# Fitting a nanobody to a helical, partly oily site

The target is a DNA binding HTH domain-containing protein from an unclassified Candidatus Omnitrophota organism, possibly just one domain of it. Its site mixes aliphatic and aromatic side chains with acidic and basic ones, mostly on helices. The chemical problem is to cover the oily surface without burying unpartnered charges.

Target sequence: MDIANSFITIQKGEIYKSVIGDIEKALIEKALEYTSGNQITAARLLGINRNTIRSKIKKLNIDVNRFK

Starting nanobody: EVQLLESGGGLVQAGDSLRLSCAASGRTSDIHLMGWFRQAPGKEREFVAAIIRKTGRTYYADSVKGRFTISRDNAKNTVYLQMNSLKPEDTAIYYCAALDISVDPSEDRVVLKNYWGQGTQVTVSS

Modelled complex:
Amino acid sequence: MDIANSFITIQKGEIYKSVIGDIEKALIEKALEYTSGNQITAARLLGINRNTIRSKIKKLNIDVNRFK
Amino acid sequence: EVQLLESGGGLVQAGDSLRLSCAASGRTSDIHLMGWFRQAPGKEREFVAAIIRKTGRTYYADSVKGRFTISRDNAKNTVYLQMNSLKPEDTAIYYCAALDISVDPSEDRVVLKNYWGQGTQVTVSS
């Protein structure tokens, strides 16, 4: 995985949380888009477990119904 | 896959303005955000500004807030950095960056890829 020199790994200071949150949300939404809202399959695509993706969907206020 | 081409750098006086451009080409449909980083001699590369492709939301480093404006032209897959009230400490190589978020069907996983331009020199003399 060649992400080390990216927006993800080098940002510090006051904007770090917002940018990371936007990227994390985009990752989850991309996976949900591809899987038509199937959270179990989306979690597999992201390499995380289903409890983790459920928690992140809630924290990031992602509307899963948008992808169904 | 994605190529980034910067332009607009140069040598200017303190207080002047410059506008940088970065054109993305290739497979650009999965670009999530584009932005600018800079690296001054002897220092680490630092974030300058970014814009989210779909929403237009912008982010700025505190050191440039109020002086620099990032914008984009979706039809041209191009981002711009308008740099006003330039200071000698803005002297750096400015790099365009793009973050691609896609699904790799052969690996059945979400993939993040960063793309970087070659950089354009901005020199602000006092």

Numbering is sequential along each chain, not by an antibody scheme. All structures, and all judgments of whether binding rises, falls or holds, are computed rather than measured. Each mutant is built on and compared with the parent, the best design so far.

## 1. Y59Q+V110A

Binder Tyr59, in CDR2, lies against target Ile15, Ser18 and Val19 and hydrogen-bonds to Asp22. Binder Val110, in CDR3, meets target Ala31, Leu45 and Leu46, with a backbone-to-backbone hydrogen bond to Leu45.

The computed verdict is a loss. No reliable complex emerges. Both edits remove hydrophobic surface, so either could be responsible.

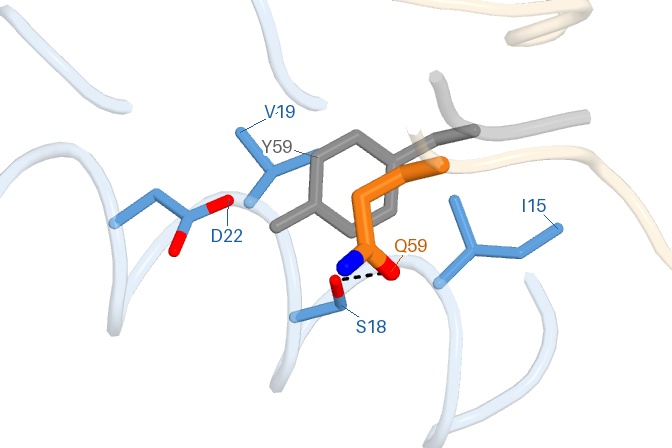
Y59Q beside target Ile15, Ser18, Val19 and Asp22, with the old side chain gray, the new one orange and target residues blue. In every panel, a dashed line is a polar contact in that particular model; the text follows the consensus of the predictions, so the two can differ.

## 2. H32F+N114D

Binder His32, in CDR1, rests on target Ala26, while Asn114, in CDR3, grazes target Ile3, Ser6 and Phe7.

The prediction is that the pair strengthens binding, and this becomes the parent. Phe32 extends across target Asp22, Ile23 and Ala26; Asp114 contacts target Ala4 and hydrogen-bonds to Ser6. Better coverage of the helix and the new polar contact are both plausible contributors.

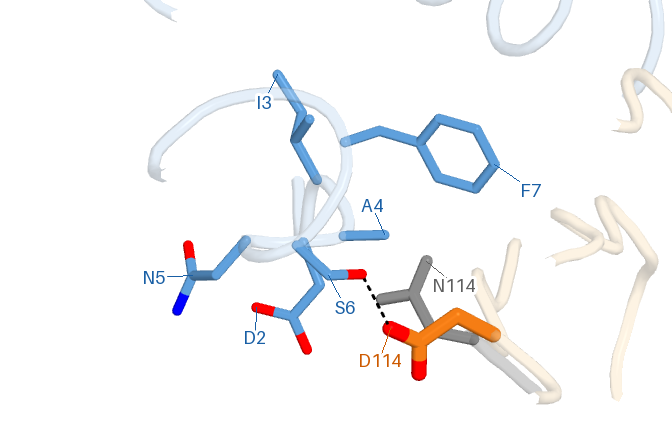
N114D beside target residues Asp2 through Phe7.

## 3. Y59K+V110P

Binder Tyr59 now hydrogen-bonds to target Ser18 as well as Asp22. Val110 still holds target Ala31, Leu45 and Leu46.

These substitutions reduce predicted affinity, and the model finds no convincing arrangement. Proline lacks an amide hydrogen and restricts the backbone, which could disturb the pairing with target Leu45, though the lysine may also contribute.

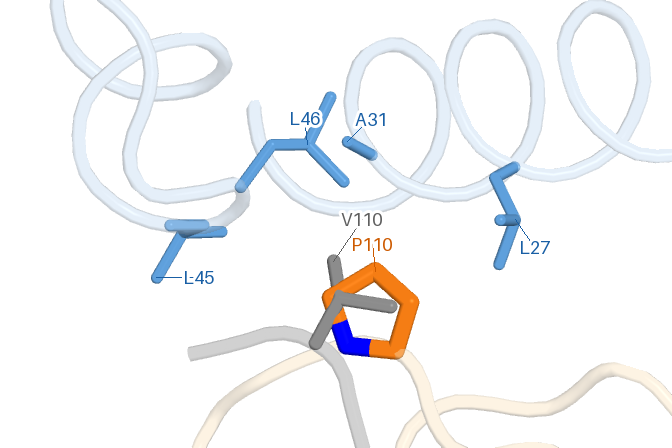
V110P among target Leu27, Ala31, Leu45 and Leu46.

## 4. A50K+L112A

Binder Ala50, in CDR2, just reaches target Phe7. Leu112, in CDR3, contacts target Asp2, Ile3 and Leu27.

With the parent as baseline, the pair lowers computed affinity. Again the docking is uncertain. Lysine may crowd a long, charged chain against target Phe7, or alanine may leave Leu27 exposed.

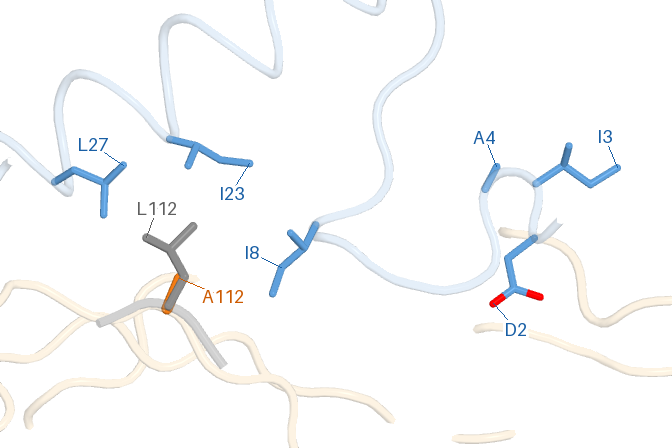
L112A near target Asp2, Ile3, Ile23 and Leu27.

## 5. Y59S

This edit alone removes the binder ring that covers target Ile15, Ser18 and Val19 and hydrogen-bonds to Ser18 and Asp22.

The mutant is predicted to bind about as tightly, and the parent stays. Ser59 keeps only a hydrogen bond to target Ser18, while binder Asp114 and Trp116 pick up contacts with target Phe7, perhaps compensating. Since the tyrosine is dispensable here, suspicion in mutants 1 and 3 shifts toward the Val110 edits, without proving the case.

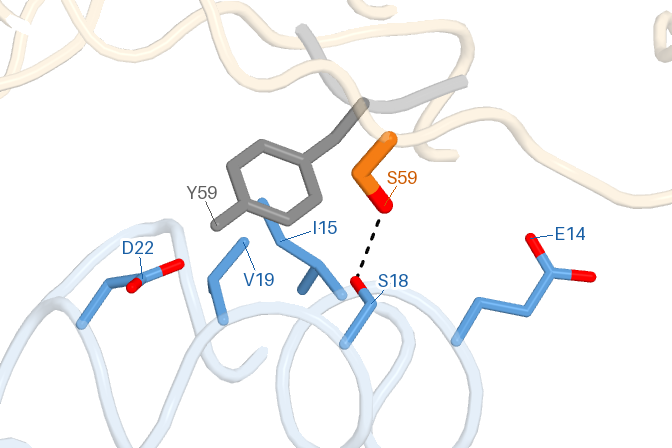
Y59S beside target Ile15, Ser18, Val19 and Asp22.

## 6. F32I

Binder Phe32 spans target Asp22, Ile23 and Ala26.

With isoleucine there, we expect steady binding, so the edit is not kept. Ile32 gives up target Asp22 but retains Ile23 and Ala26. Hydrophobic bulk seems sufficient, with no need for a ring.

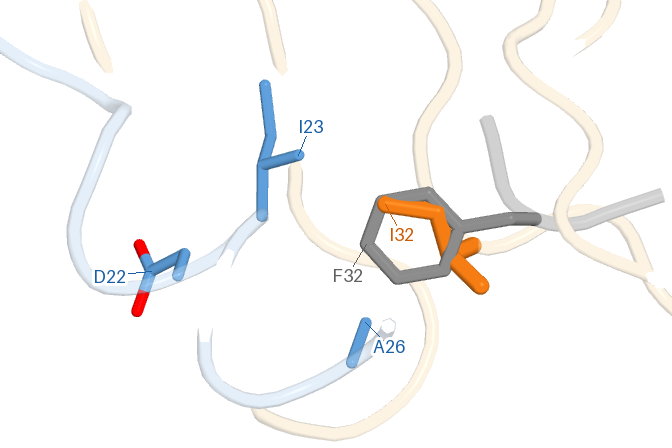
F32I against target Asp22, Ile23 and Ala26.

## 7. A50P+Y59F

Binder Ala50 sits at the edge of target Phe7, and Tyr59 hydrogen-bonds to target Ser18 and Asp22.

The computed verdict is neutral, leaving the parent in place. Pro50 remains marginal, and Phe59 covers target Ile15, Ser18 and Val19 without hydrogen bonds. The tyrosine hydroxyl apparently adds little.

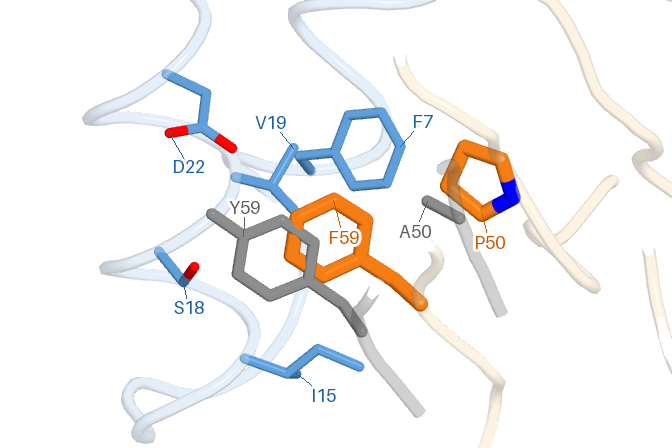
Y59F and A50P with target Phe7, Ile15, Ser18, Val19 and Asp22.

## 8. D108F

Binder Asp108, in CDR3, forms a salt bridge with target Arg44 in the starting design, but in the parent it only leans on Leu45.

The model suggests that D108F strengthens binding, and it is carried forward. Phe108 reaches target Thr41, Arg44 and Leu45. A ring can cover both the leucine and the aliphatic stem of the arginine, which probably suits this patch better than a carboxylate without a salt bridge.

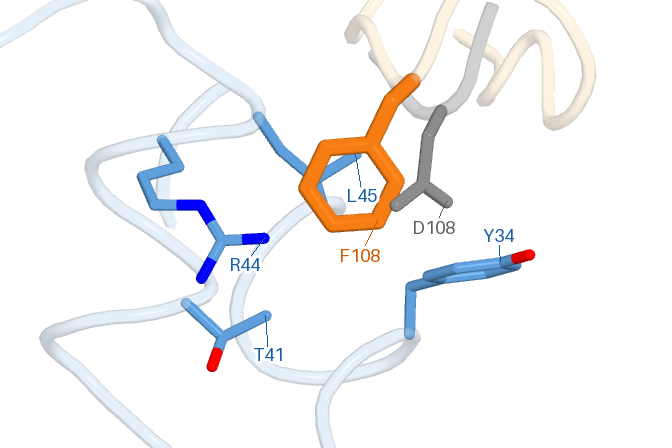
D108F near target Tyr34, Thr41, Arg44 and Leu45.

## 9. I101Y+V103M

In CDR3, binder Ile101 lies across target Ala26, Leu27 and Lys30, and Val103 meets target Lys30 and Tyr34.

These substitutions sharply reduce predicted affinity. Tyr101 retains only target Lys30. Met103 adds target Ala31, but binder Val110 loses that same contact. I suspect the larger side chains disrupt a close fit along this helix, though their effects cannot be separated.

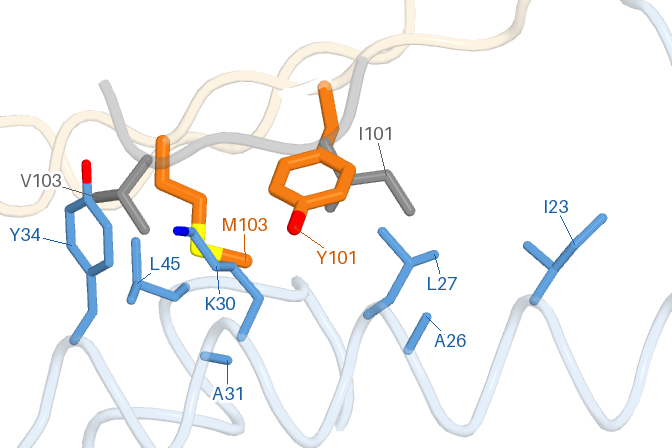
V103M and I101Y along target Ala26, Leu27, Lys30, Ala31 and Tyr34.

## 10. F32G+V103I

Binder Phe32 covers target Asp22, Ile23 and Ala26; Val103 rests against target Lys30 and Tyr34.

Relative to the parent, computed affinity falls. Gly32 has no persistent contact. Ile103 additionally reaches target Leu45, while binder Val110 again loses target Ala31. Stripping position 32 is a likely cost, and crowding from position 103 may be another.

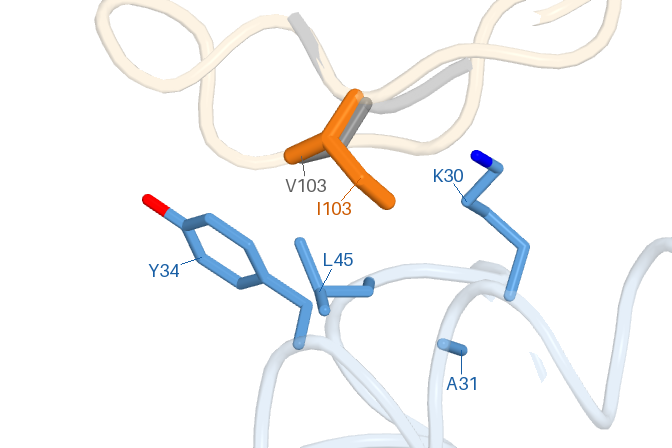
V103I among target Lys30, Ala31, Tyr34 and Leu45.

## 11. L33M+R57K

Binder Leu33, in CDR1, touches target Phe7 and Ile23. Arg57, in CDR2, hydrogen-bonds to target Ser18 and forms a salt bridge with Asp22.

This sequence is predicted to bind more tightly and becomes the parent. Met33 contacts target Phe7 and Val19, and Lys57 keeps just the salt bridge. Flexible methionine may fit better, but several contacts disappear, including binder Asp114's hydrogen bond to target Ser6, so the contacts do not readily explain the gain.

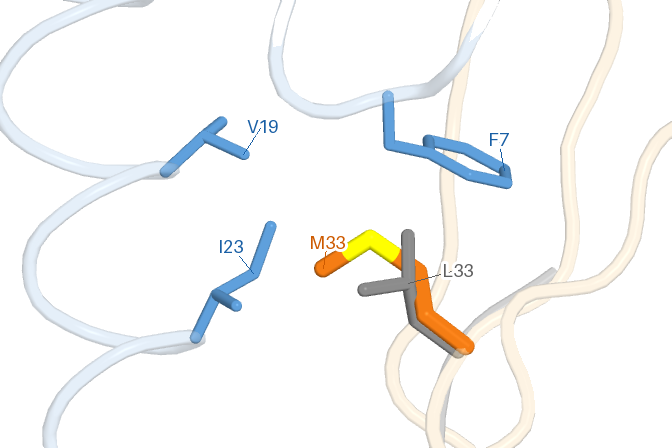
L33M among target Phe7, Val19 and Ile23.

## 12. D100E

Binder Asp100, in CDR3, makes no lasting contact with the target.

On introducing glutamate, we expect unchanged binding, and the parent stands. Glu100 also stays clear of the target, so preserving the charge with a longer chain presumably matters little.

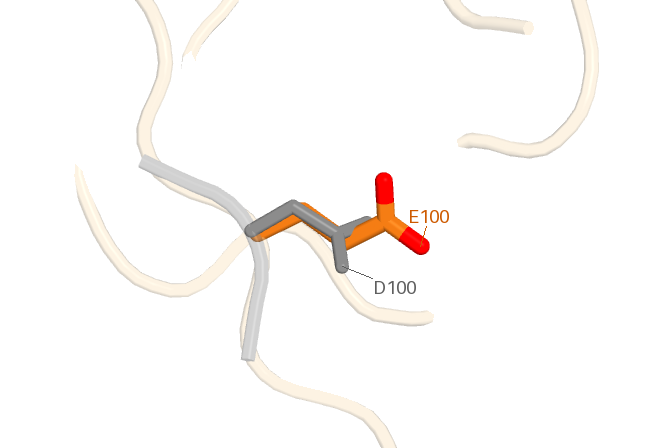
D100E, with no target residue close enough to draw.

## 13. F32A+D114S

Binder Phe32 lies over target Asp22, Ile23 and Ala26, and Asp114 touches target Ser6.

The computed verdict is a loss. Ala32 only brushes target Ala26, and Ser114 only skims target Met1, Ile3 and Ser6. Together with the glycine and isoleucine mutants, this suggests that position 32 needs bulk, although both truncations came with another edit.

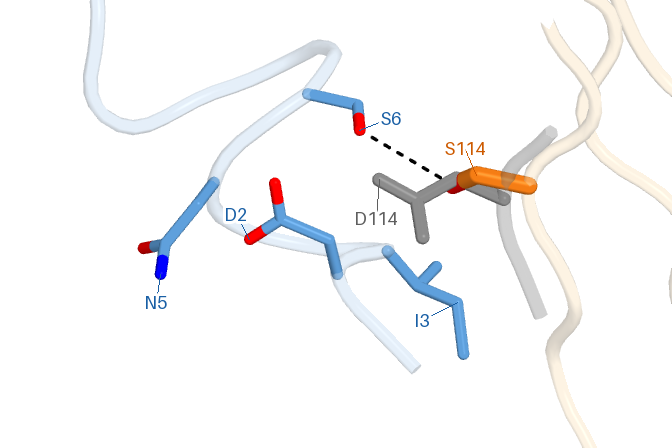
D114S near target Asp2, Ile3, Asn5 and Ser6.

## 14. L112I

Binder Leu112 now rests on target Leu27.

The prediction is that L112I leaves binding unchanged, so it is set aside. Ile112 keeps target Leu27 and adds Ile3. Either isomer seems to provide adequate hydrophobic cover.

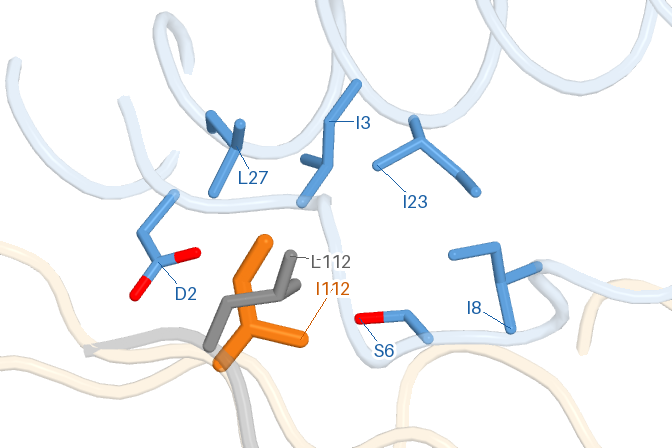
L112I near target Ile3, Ile8, Ile23 and Leu27.

## 15. S102Y

Binder Ser102, in CDR3, makes glancing contact with target Lys30.

The substitution is neutral for predicted affinity and is not retained. Tyr102 engages target Lys30 no better, suggesting that this position points mostly away from the interface.

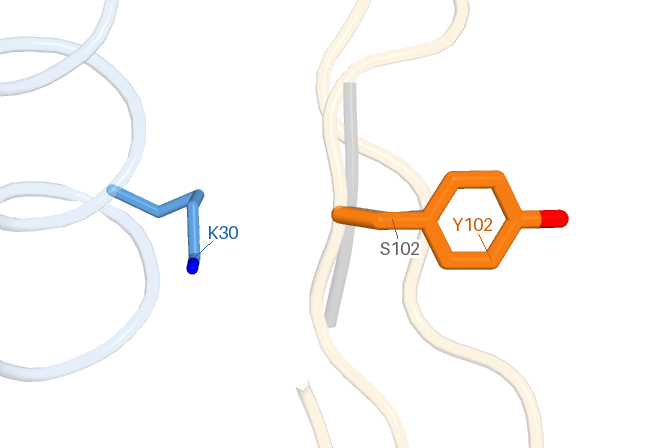
S102Y beside target Lys30.

## 16. A50S+S102R+L112I

Binder Ala50 and Ser102 lie at the fringes of target Phe7 and Lys30 respectively, while Leu112 contacts target Leu27.

Against the parent, the combination raises computed affinity and is kept. Ser50 lightly touches target Phe7 and Gln11, Arg102 remains peripheral, and Ile112 holds target Leu27. Elsewhere, binder Phe37 gains target Ile10, and binder Phe47 and Tyr59 gain target Ile15. L112I was neutral alone, so the other edits or the combination may reseat the binder, but the local contacts offer no clear explanation.

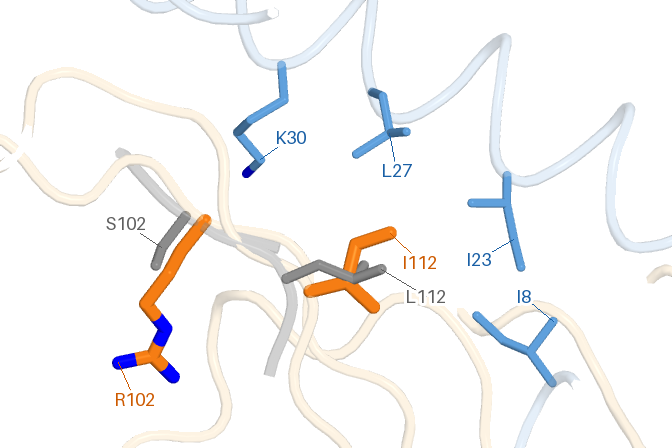
L112I and S102R with target Ile8, Ile23, Leu27 and Lys30.

## What this target wants from a binder

Mutant 16 is the best design, carrying H32F+L33M+A50S+R57K+S102R+D108F+L112I+N114D. Its modelled interface is confident, and its predicted binding is far better than that of the starting nanobody.

Final sequence: EVQLLESGGGLVQAGDSLRLSCAASGRTSDIFMMGWFRQAPGKEREFVASIIRKTGKTYYADSVKGRFTISRDNAKNTVYLQMNSLKPEDTAIYYCAALDIRVDPSEFRVVIKDYWGQGTQVTVSS

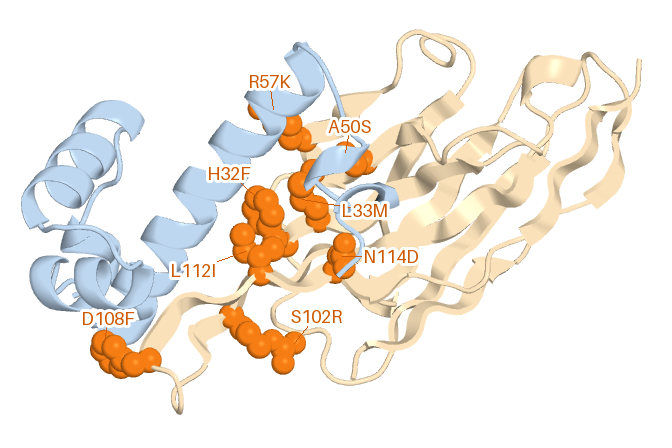
The final complex, with the target pale blue, the binder pale orange and side chains that differ from the start as orange spheres.

The predictions favor broad hydrophobic coverage. Binder Met33, Phe37, Ala97, Leu99 and Trp116 gather around target Phe7. Along the helices, the favored residues are a bulky nonpolar one at binder position 32 over target Ile23 and Ala26, branched aliphatics at 101 and 112 against target Leu27, and valine at 110 with its backbone bond to target Leu45. The best-isolated gain is an aromatic ring at binder position 108, over target Thr41, Arg44 and Leu45.

Charge pairing persists between binder Asp30 and target Lys30, and between a basic residue at binder position 57 and target Asp22, though neither salt bridge is tested by removal. Binder positions 59, 100 and 102 tolerate some change.

The predictions disfavor shrinking binder positions 32, 110 or 112, placing proline at 110 or lysine at 50, and enlarging the side chains at 101 and 103. Each of those warnings comes from paired edits, so the individual blame remains an inference.